# Designing an antibody Fv against UPF0122 protein GX060_08955

The target is UPF0122 protein GX060_08955 from a Bacillota bacterium: MEHFIRVYQLFSFYGQLLTEKQRLAVEWYFGHDLSLAEIASELGISRQAVHDLLKRAEQTLTAYEEKLGLAESYARRQEQLAKLDQLLKQLRDDEADPRWQQVFALLAELSK

The starting Fv, numbered sequentially along each chain, is: VH: QVQLQQPGAELVKPGASVKLSCKASGYTFTRNYIHWVKQRPGHGLEWIGEISLNTGRTNYNEKIQKKATLTADKSSSTAFMQLSSLTSEDSAVYYCARAAKYGIMDVWGAGTTVTVSS VL: DILLTQSPAILSVSPGERVSFSCRASQSVGKELHWYQQRTNGSPRLLIKYASESVSGIPSRFSGSGSGTDFTLSINSVESEDIANYYCQQLESYPYTFGSGTKLEIK

This is the structural model for those sequences.
């Protein structure tokens, strides 16, 4: 997974726990593809300060995920839902398919 | 792995224009700025500008005469630089370079040698 | 523009010697100073980022130091493959600028 995608995923879970300047910098850099120099101009600070701001924000987001695991848990659930969807589509093609037990097992896992 | 492909040479006449290409491979979905850098024979390196392949945003070196227009085609992952009204001072090698995390130029193309002949 | 002054313009050394390249900025660039190697007929290659950070695939004999306005690139034991021009670059402010370069020659 590309580093930029990972940071933005963590931002979707933990972004409200960042400072306002950190949130703006992350959103502009990862969400809007602004350069560090462009963000520096918008915030009225040096480019090095923007770099430090983004580096600290990334570290903070990573630390939250190490303790809370929300992004990992969401990814696991999405994988289970995708498997369930595939099984349901296969069963739609057959009236008496023994795969109903797999369907109910996946539903039980998702309900936990 | 990111690679940048540039044509090797362009021979052009004074007063004409040329459009240089820089094709990126090994691409990413979220961050893809391409820098352009000029190097005249026996001279150092001069930053021309940058463009985002994702959004088309540009930043130019405003302290030099405006010769370059940067464009991008996201679907082909190709950045372009058009140089206009060419003179002998535009004879140079033109590099493209990818902006890595936080803007560092970590991957460079082989450069295109532009020769403006009278 | 932030002017980067590199000195000397030419370094001539014997194989195995330690060499240092100087780069001075006309105003502070913090640690937004990066070093490149360019061999004859080659593209620039990133050697050191953020003044002192190593780059994957670059021999450990290359190191960097400094912050603000005064920066140094060092090779602790020069090899024949190190014959090249060396450039510093700042990314602190537009326009981005490169130093004038230092050519390394082997005696």
């Amino acid at each position: 997974m590309e580093h930029f995608i990972r940071v933005y995923q963590l931002f979707s879970f933990y972004g409200q726990l960042l400072t306002e300047k950190q949130r703006l910098a992350v959103e502009w850099y990862f969400g809007h593809d602004l350069s560090l120099a462009e963000i520096a101009s918008e915030l009225g600070i040096s480019r090095q300060a923007v770099h430090d701001l983004l580096k600290r924000a990334e570290q903070t987001l990573t630390a939250y995920e190490e303790k809370l695991g929300l992004a990992e848990s969401y990814a696991r659930r999405q994988e289970q839902l995708a498997k369930l969807d595939q099984l349901l589509k296969q069963l739609r093609d057959d009236e008496a398919d023994p795969r109903w037990q797999q369907v109910f097992a996946l539903l039980a896992e998702l309900s936990k | 792995q990111v690679q940048l492909q540039q044509p090797g040479a362009e021979l052009v006449k004074p007063g004409a224009s040329v459009k240089l290409s820089c094709k990126a491979s090994g691409y990413t979905f979220t961050r893809n700025y391409i820098h352009w850098v000029k190097q005249r024979p026996g001279h150092g390196l001069e930053w021309i500008g940058e463009i985002s392949l994702n959004t088309g945003r540009t930043n130019y070196n405003e302290k030099i005469q405006k010769k370059a227009t940067l464009t991008a085609d996201k679907s082909s992952s190709t950045a372009f630089m058009q140089l206009s009204s060419l003179t002998s001072e535009d004879s140079a090698v033109y590099y493209c370079a990818r902006a890595a995390k936080y803007g560092i130029m970590d991957v460079w193309g082989a450069g295109t040698t532009v020769t403006v002949s009278s | 523009d932030i002017l980067l002054t590199q000195s000397p313009a030419i370094l001539s050394v014997s194989p195995g010697e330690r060499v240092s390249f100087s780069c001075r900025a006309s105003q502070s660039v913090g640690k937004e100073l990066h070093w490149y190697q360019q061999r004859t007929n080659g593209s620039p290659r990133l050697l050191i980022k953020y003044a002192s950070e190593s780059v994957s695939g670059i021999p450990s004999r290359f190191s960097g130091s400094g912050s603000g306005t005064d920066f140094t690139l060092s090779i602790n034991s020069v090899e024949s493959e190190d014959i090249a021009n060396y450039y510093c670059q700042q990314l602190e402010s537009y326009p981005y600028t490169f130093g004038s370069g230092t050519k390394l020659e082997i005696k």

All the structures and binding effects here are computed predictions, and none has been measured.

## 1. Heavy R57H

What happens when heavy R57H puts histidine in CDR-H2?

Prediction: Computed binding goes down, so the starting design stays. The swap shortens the side chain and largely removes its charge, but neither design is placed reliably enough for contacts to explain the loss.

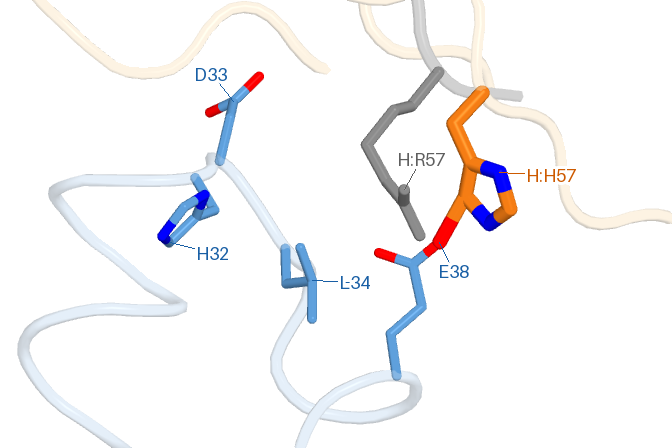
Heavy R57H near target H32, D33, L34 and E38, with the old side chain gray, the new one orange and target residues blue. Here and below, any dashes link polar atoms that lie close in one sampled model; the discussion ignores those that don't recur across predictions.

## 2. Light E32Q, Y50L, Y94G and Y96K

What if all three light loops change, through E32Q, Y50L, Y94G and Y96K?

Prediction: The variant is a poorer predicted binder than the start. It gives up an acid and three aromatic rings, but its position on the target is uncertain and no single swap can be blamed.

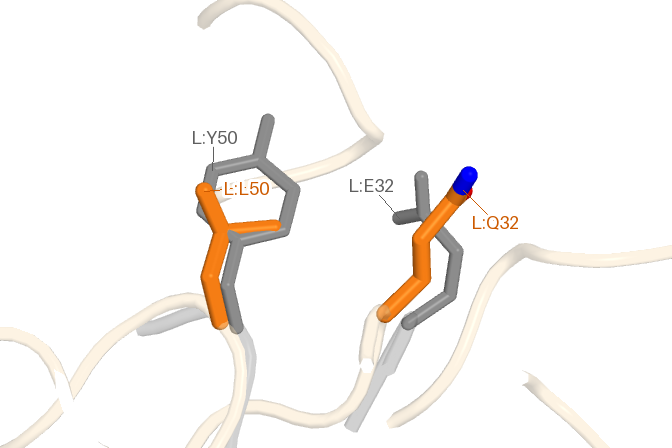
Light E32Q and Y50L, with the old binder laid onto the new pose and no target residue close enough to draw.

## 3. Light E32T

How does light E32T fare alone in CDR-L1?

Prediction: It is predicted to weaken binding relative to the start. The lost negative charge may matter, though there is no dependable pose to show a partner for it.

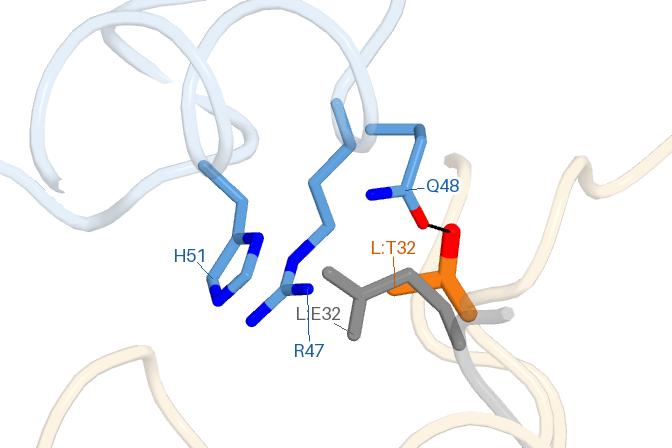
Light E32T near target R47, Q48 and H51.

## 4. Heavy R57L and light Y96Q

What comes of pairing heavy R57L with light Y96Q in CDR-L3?

Prediction: This pair is predicted to bind more weakly than the start. A positive charge and an aromatic ring go together, and the unsettled pose offers no explanation.

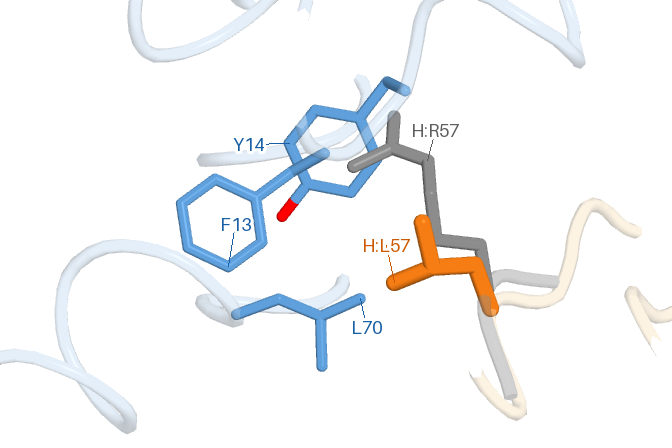
Heavy R57L near target F13, Y14 and L70, with the old binder laid onto the new pose.

## 5. Light E32L and Y96H

And light E32L with light Y96H?

Prediction: Computed binding again falls below that of the start. Every variant that removes the acid at light 32 has lost ground, which is suggestive, but the contacts remain unresolved.

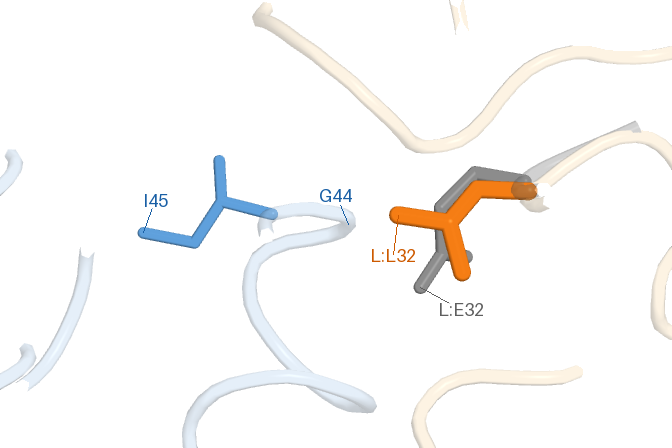
Light E32L near target G44 and I45, with the old binder laid onto the new pose.

## 6. Heavy R57G and light Y50F

Suppose heavy R57G removes a side chain while light Y50F takes a hydroxyl from CDR-L2. What follows?

Prediction: The result is a poorer predicted binder, and the start remains the best design so far. The docking is too uncertain to say why.

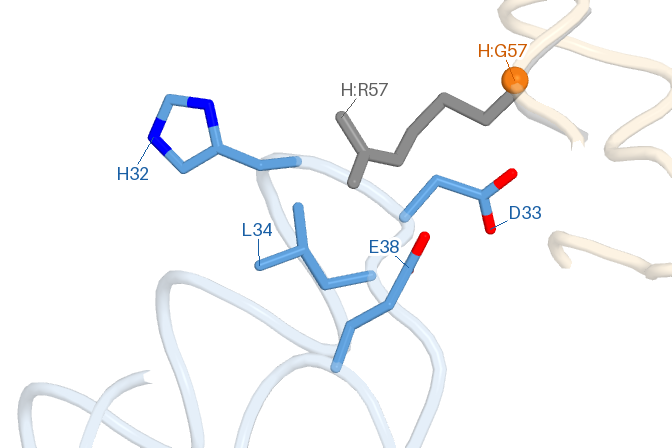
Heavy R57G near target H32, D33, L34 and E38.

## 7. Heavy Y33R

What does heavy Y33R do in CDR-H1?

Prediction: It is predicted to strengthen binding, and this becomes the best design so far. The Fv now takes a well-defined position. Heavy R33 hydrogen-bonds to the backbone of target D33, rests against target S35 and forms a salt bridge with target E38. A long, positive hydrogen-bond donor plausibly suits this acidic patch better than tyrosine does.

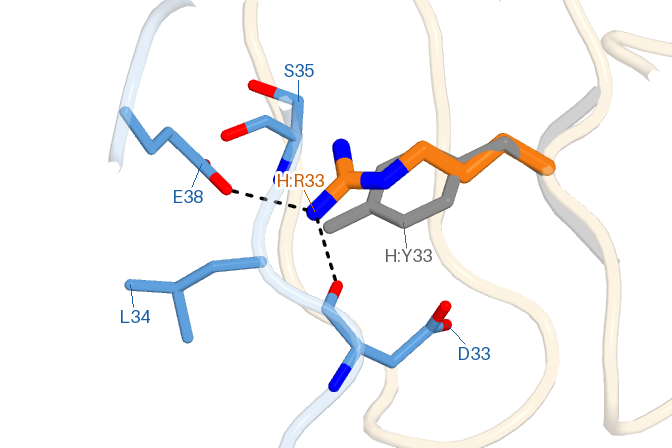
Heavy Y33R near target D33, L34, S35 and E38.

## 8. Light E32D

With heavy R33 in place, what if light E32D shortens the acid?

Prediction: Computed binding is about the same, and the swap is not kept. Aspartate preserves the salt bridge to target R47 and also lies against it. Light Y50 gains contact with target Q48, while light E92 loses its hold on target R47. Charge seems to matter more than length here.

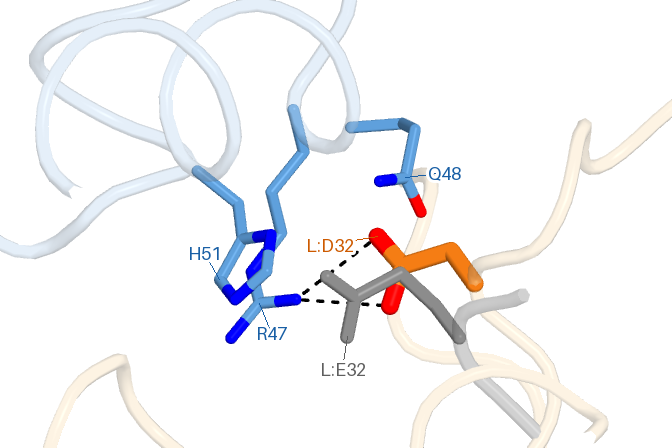
Light E32D near target R47, Q48 and H51.

## 9. Heavy R33F

How does an aromatic ring compare with the arginine, in heavy R33F?

Prediction: The variant is predicted to bind more weakly, so arginine stays. Phenylalanine touches target D33 but can make neither the backbone hydrogen bond nor the salt bridge to target E38. New contacts from heavy T30 and N59 apparently do not compensate.

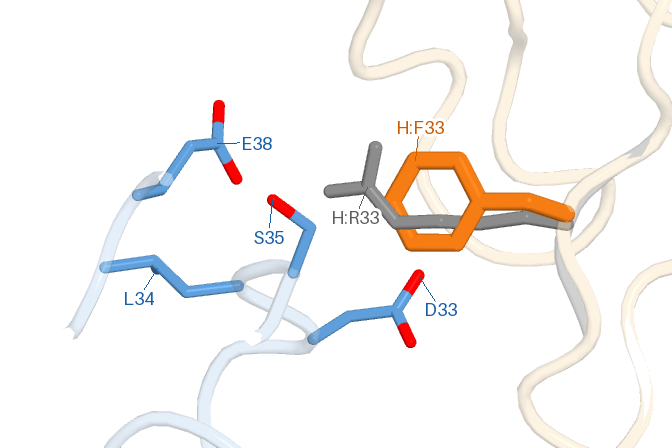
Heavy R33F near target D33, L34, S35 and E38.

## 10. Heavy R33N and light K31Q

What about two neutral amides, heavy R33N and light K31Q?

Prediction: Computed binding goes down, and both are dropped. The pose becomes uncertain again. Light K31 bonds to target Q48 through its backbone, which glutamine also has, so losing the reach and charge of heavy R33 is the likelier cause.

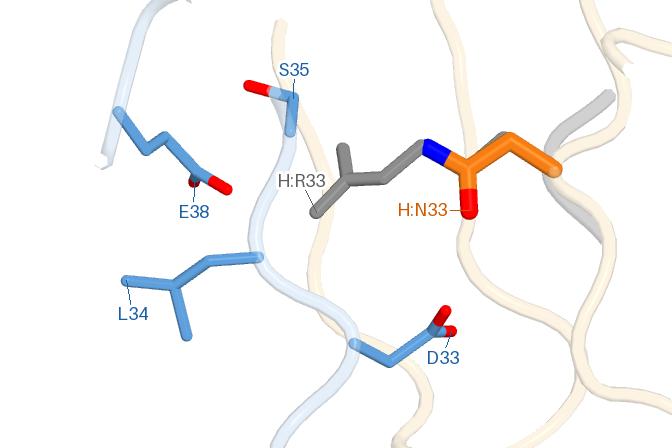
Heavy R33N near target D33, L34, S35 and E38.

## 11. Heavy R31S and R57Y, light E32L and L91T

Where do heavy R31S and R57Y lead when combined with light E32L and L91T?

Prediction: This is a far poorer predicted binder, and it is set aside. In the best design so far, heavy R31 touches target F4, heavy R57 pairs with target E38, and light E32 and L91 both hold target R47. The variant has no reliable placement. Removing charged partners on both chains could explain that, though no swap is isolated.

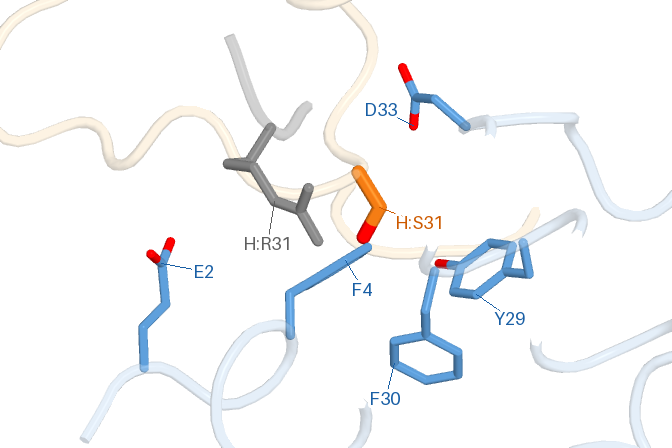
Heavy R31S near target E2, F4, Y29, F30 and D33, with the variant laid onto the earlier pose.

## 12. Heavy R31N and K101T, light G30E and E32D

What is the effect of heavy R31N and K101T together with light G30E and E32D?

Prediction: Computed binding goes up, and all four swaps are carried forward. Heavy N31 keeps the contact with target F4 and adds hydrogen bonds to target D33 and the backbone of target Y29. In CDR-H3, heavy T101 sits against target H3 and Y29, giving up lysine's hydrogen bond to target H3 and salt bridge to target E58.

Light E30 hydrogen-bonds to target S46, where glycine only grazed target Q48, and light D32 keeps the bridge to target R47. The new hydrogen bonds may outweigh the losses, but the credit belongs to the group.

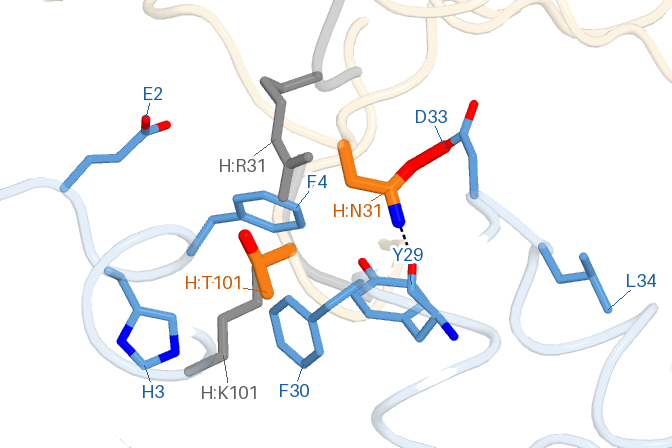
Heavy R31N and K101T near target H3, F4, Y29, D33 and their neighbors.

## 13. Heavy R33V, E50N and S52H, light Y50D

How does the Fv respond to heavy R33V, E50N and S52H plus light Y50D?

Prediction: It is predicted to bind far more weakly, and nothing is kept. Before the swaps, heavy R33 and S52 both bond to target D33, heavy E50 brushes target S35, and light Y50 leans on target H51. Afterward the pose is unresolved. Disrupting the bonds around target D33 is one plausible cause.

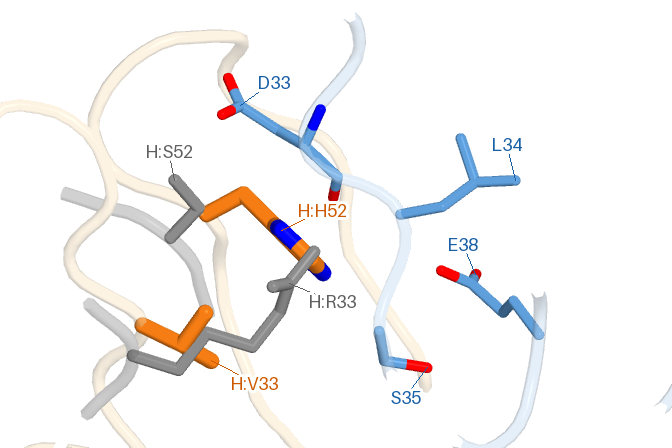
Heavy R33V and S52H near target D33, L34, S35 and E38.

## 14. Heavy E50I and light L91T

What do heavy E50I in CDR-H2 and light L91T in CDR-L3 do together?

Prediction: Computed binding drops sharply, and the pair is discarded. Light L91 lies against target R47 and bonds to it through its backbone, whereas heavy E50 hardly reaches the target. The variant cannot be placed with confidence. Both positions also change in other variants that fare very badly, so either could be responsible.

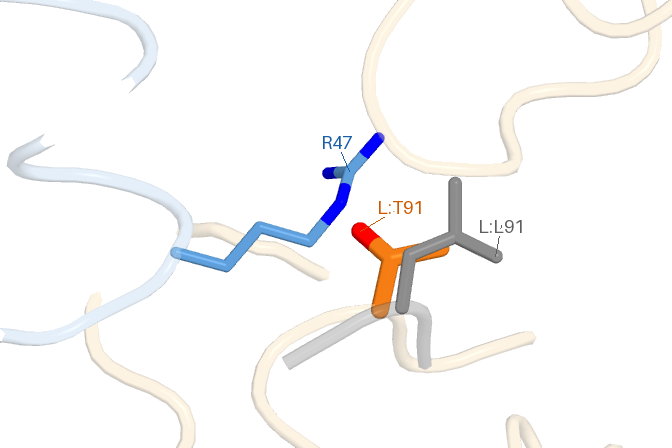
Light L91T near target R47, with the variant laid onto the earlier pose.

## 15. Heavy T101D

What if heavy T101D adds an acid to CDR-H3?

Prediction: Predicted binding is essentially unchanged, so threonine stays. Aspartate trades contact with target H3 and Y29 for a salt bridge to target K55, while heavy Y102 and G103 lose backbone hydrogen bonds to the target. The gains and losses appear to cancel.

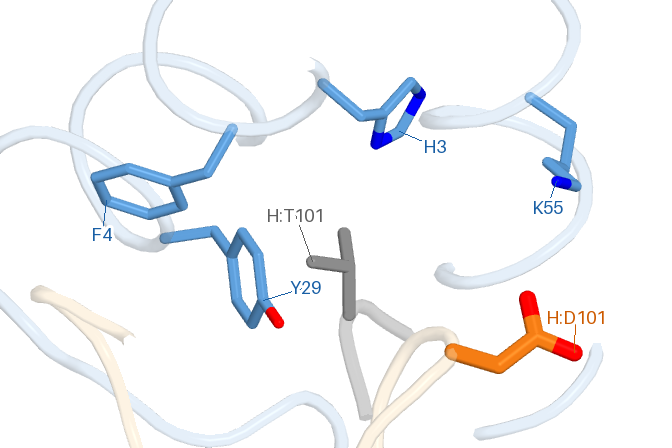
Heavy T101D near target H3, F4, Y29 and K55.

## 16. Light Y50W

How does a larger ring fare in CDR-L2, with light Y50W?

Prediction: The variant is a better predicted binder and becomes the best design so far. Tyrosine rests on target H51 alone, while tryptophan spreads across target R47, Q48 and H51. Its broader face probably covers this helix more fully, although some heavy-chain contacts shift too.

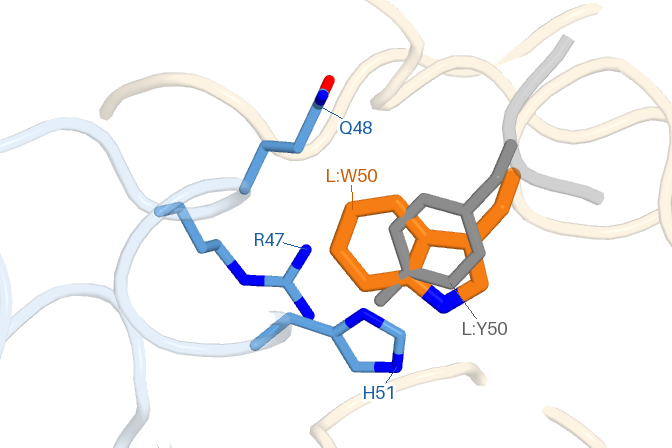
Light Y50W near target R47, Q48 and H51.

## 17. Heavy F29P and light E53H

What follows from heavy F29P in CDR-H1 and light E53H in CDR-L2?

Prediction: The variant is predicted to bind more tightly, and both swaps are kept. Their own contacts explain little: heavy 29 only skims the target before and after, and light 53 makes no lasting contact. Nearby, heavy T30 takes over from heavy T28 in hydrogen bonding to target E2. Proline may reshape the loop, but its effect cannot be separated from the histidine's.

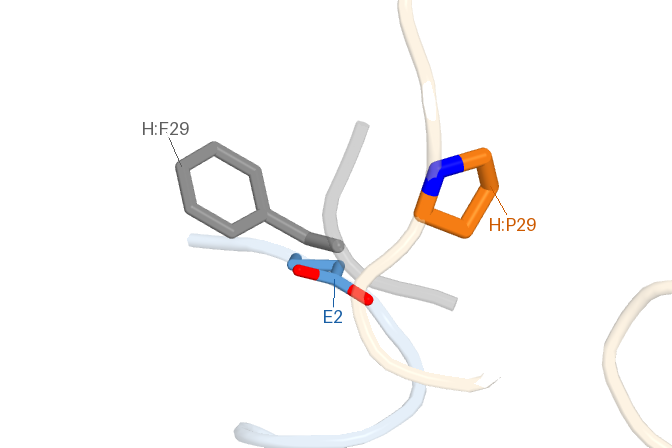
Heavy F29P near target E2, with the old binder laid onto the new pose.

## 18. Heavy R57N

What does heavy R57N do in this setting?

Prediction: The swap is predicted to weaken binding, so arginine stays. Heavy R57 lies along target L34 and forms a salt bridge with target E38, while asparagine keeps no steady contact. A need for length and positive charge would fit every replacement tried here.

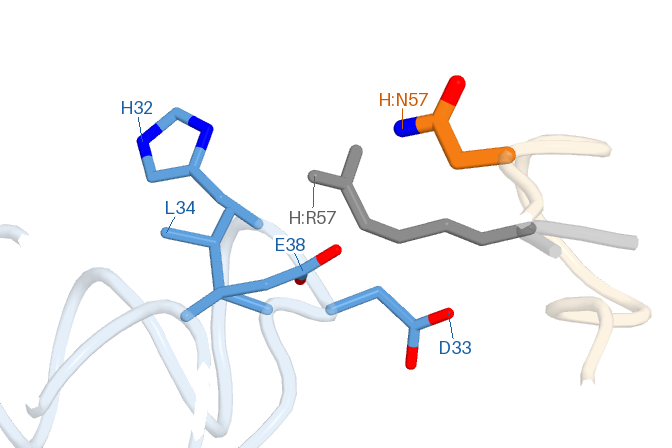
Heavy R57N near target H32, D33, L34 and E38.

## What this target wants

The best design overall is variant 17, a far better predicted binder than the start, with a confidently modelled interface. It carries heavy F29P, R31N, Y33R and K101T, and light G30E, E32D, Y50W and E53H.

Its sequence is: VH: QVQLQQPGAELVKPGASVKLSCKASGYTPTNNRIHWVKQRPGHGLEWIGEISLNTGRTNYNEKIQKKATLTADKSSSTAFMQLSSLTSEDSAVYYCARAATYGIMDVWGAGTTVTVSS VL: DILLTQSPAILSVSPGERVSFSCRASQSVEKDLHWYQQRTNGSPRLLIKWASHSVSGIPSRFSGSGSGTDFTLSINSVESEDIANYYCQQLESYPYTFGSGTKLEIK

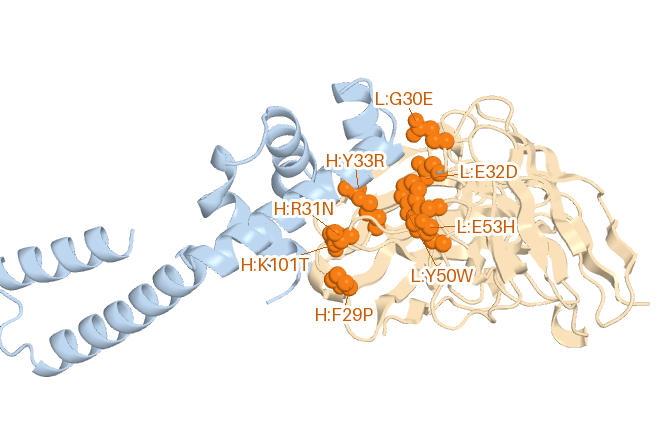
The final complex, with the target pale blue, the binder pale orange and side chains that differ from the start as orange spheres.

The predictions favor arginines at heavy 33 and 57, facing the acidic stretch from target D33 to E38, with small hydroxyl side chains at heavy 52 and 55 bonding to target D33. Around target R47 they favor the opposite charge, either acid at light 32, with light L91 alongside. A broad aromatic at light 50 suits target Q48 and H51.

Small polar residues at heavy 30 and 31 bond to target E2 and Y29, and light E30 bonds to target S46, though none is tested alone. Heavy Y102, never swapped, nestles among target Y29, F30, H51, L54 and K55 and looks worth preserving.

The predictions argue against replacing either arginine with a shorter or neutral side chain, against neutralizing light 32 and, less certainly, against disturbing heavy E50 or light L91. A new salt bridge that comes at the cost of existing contacts, as at heavy 101, brings no predicted gain.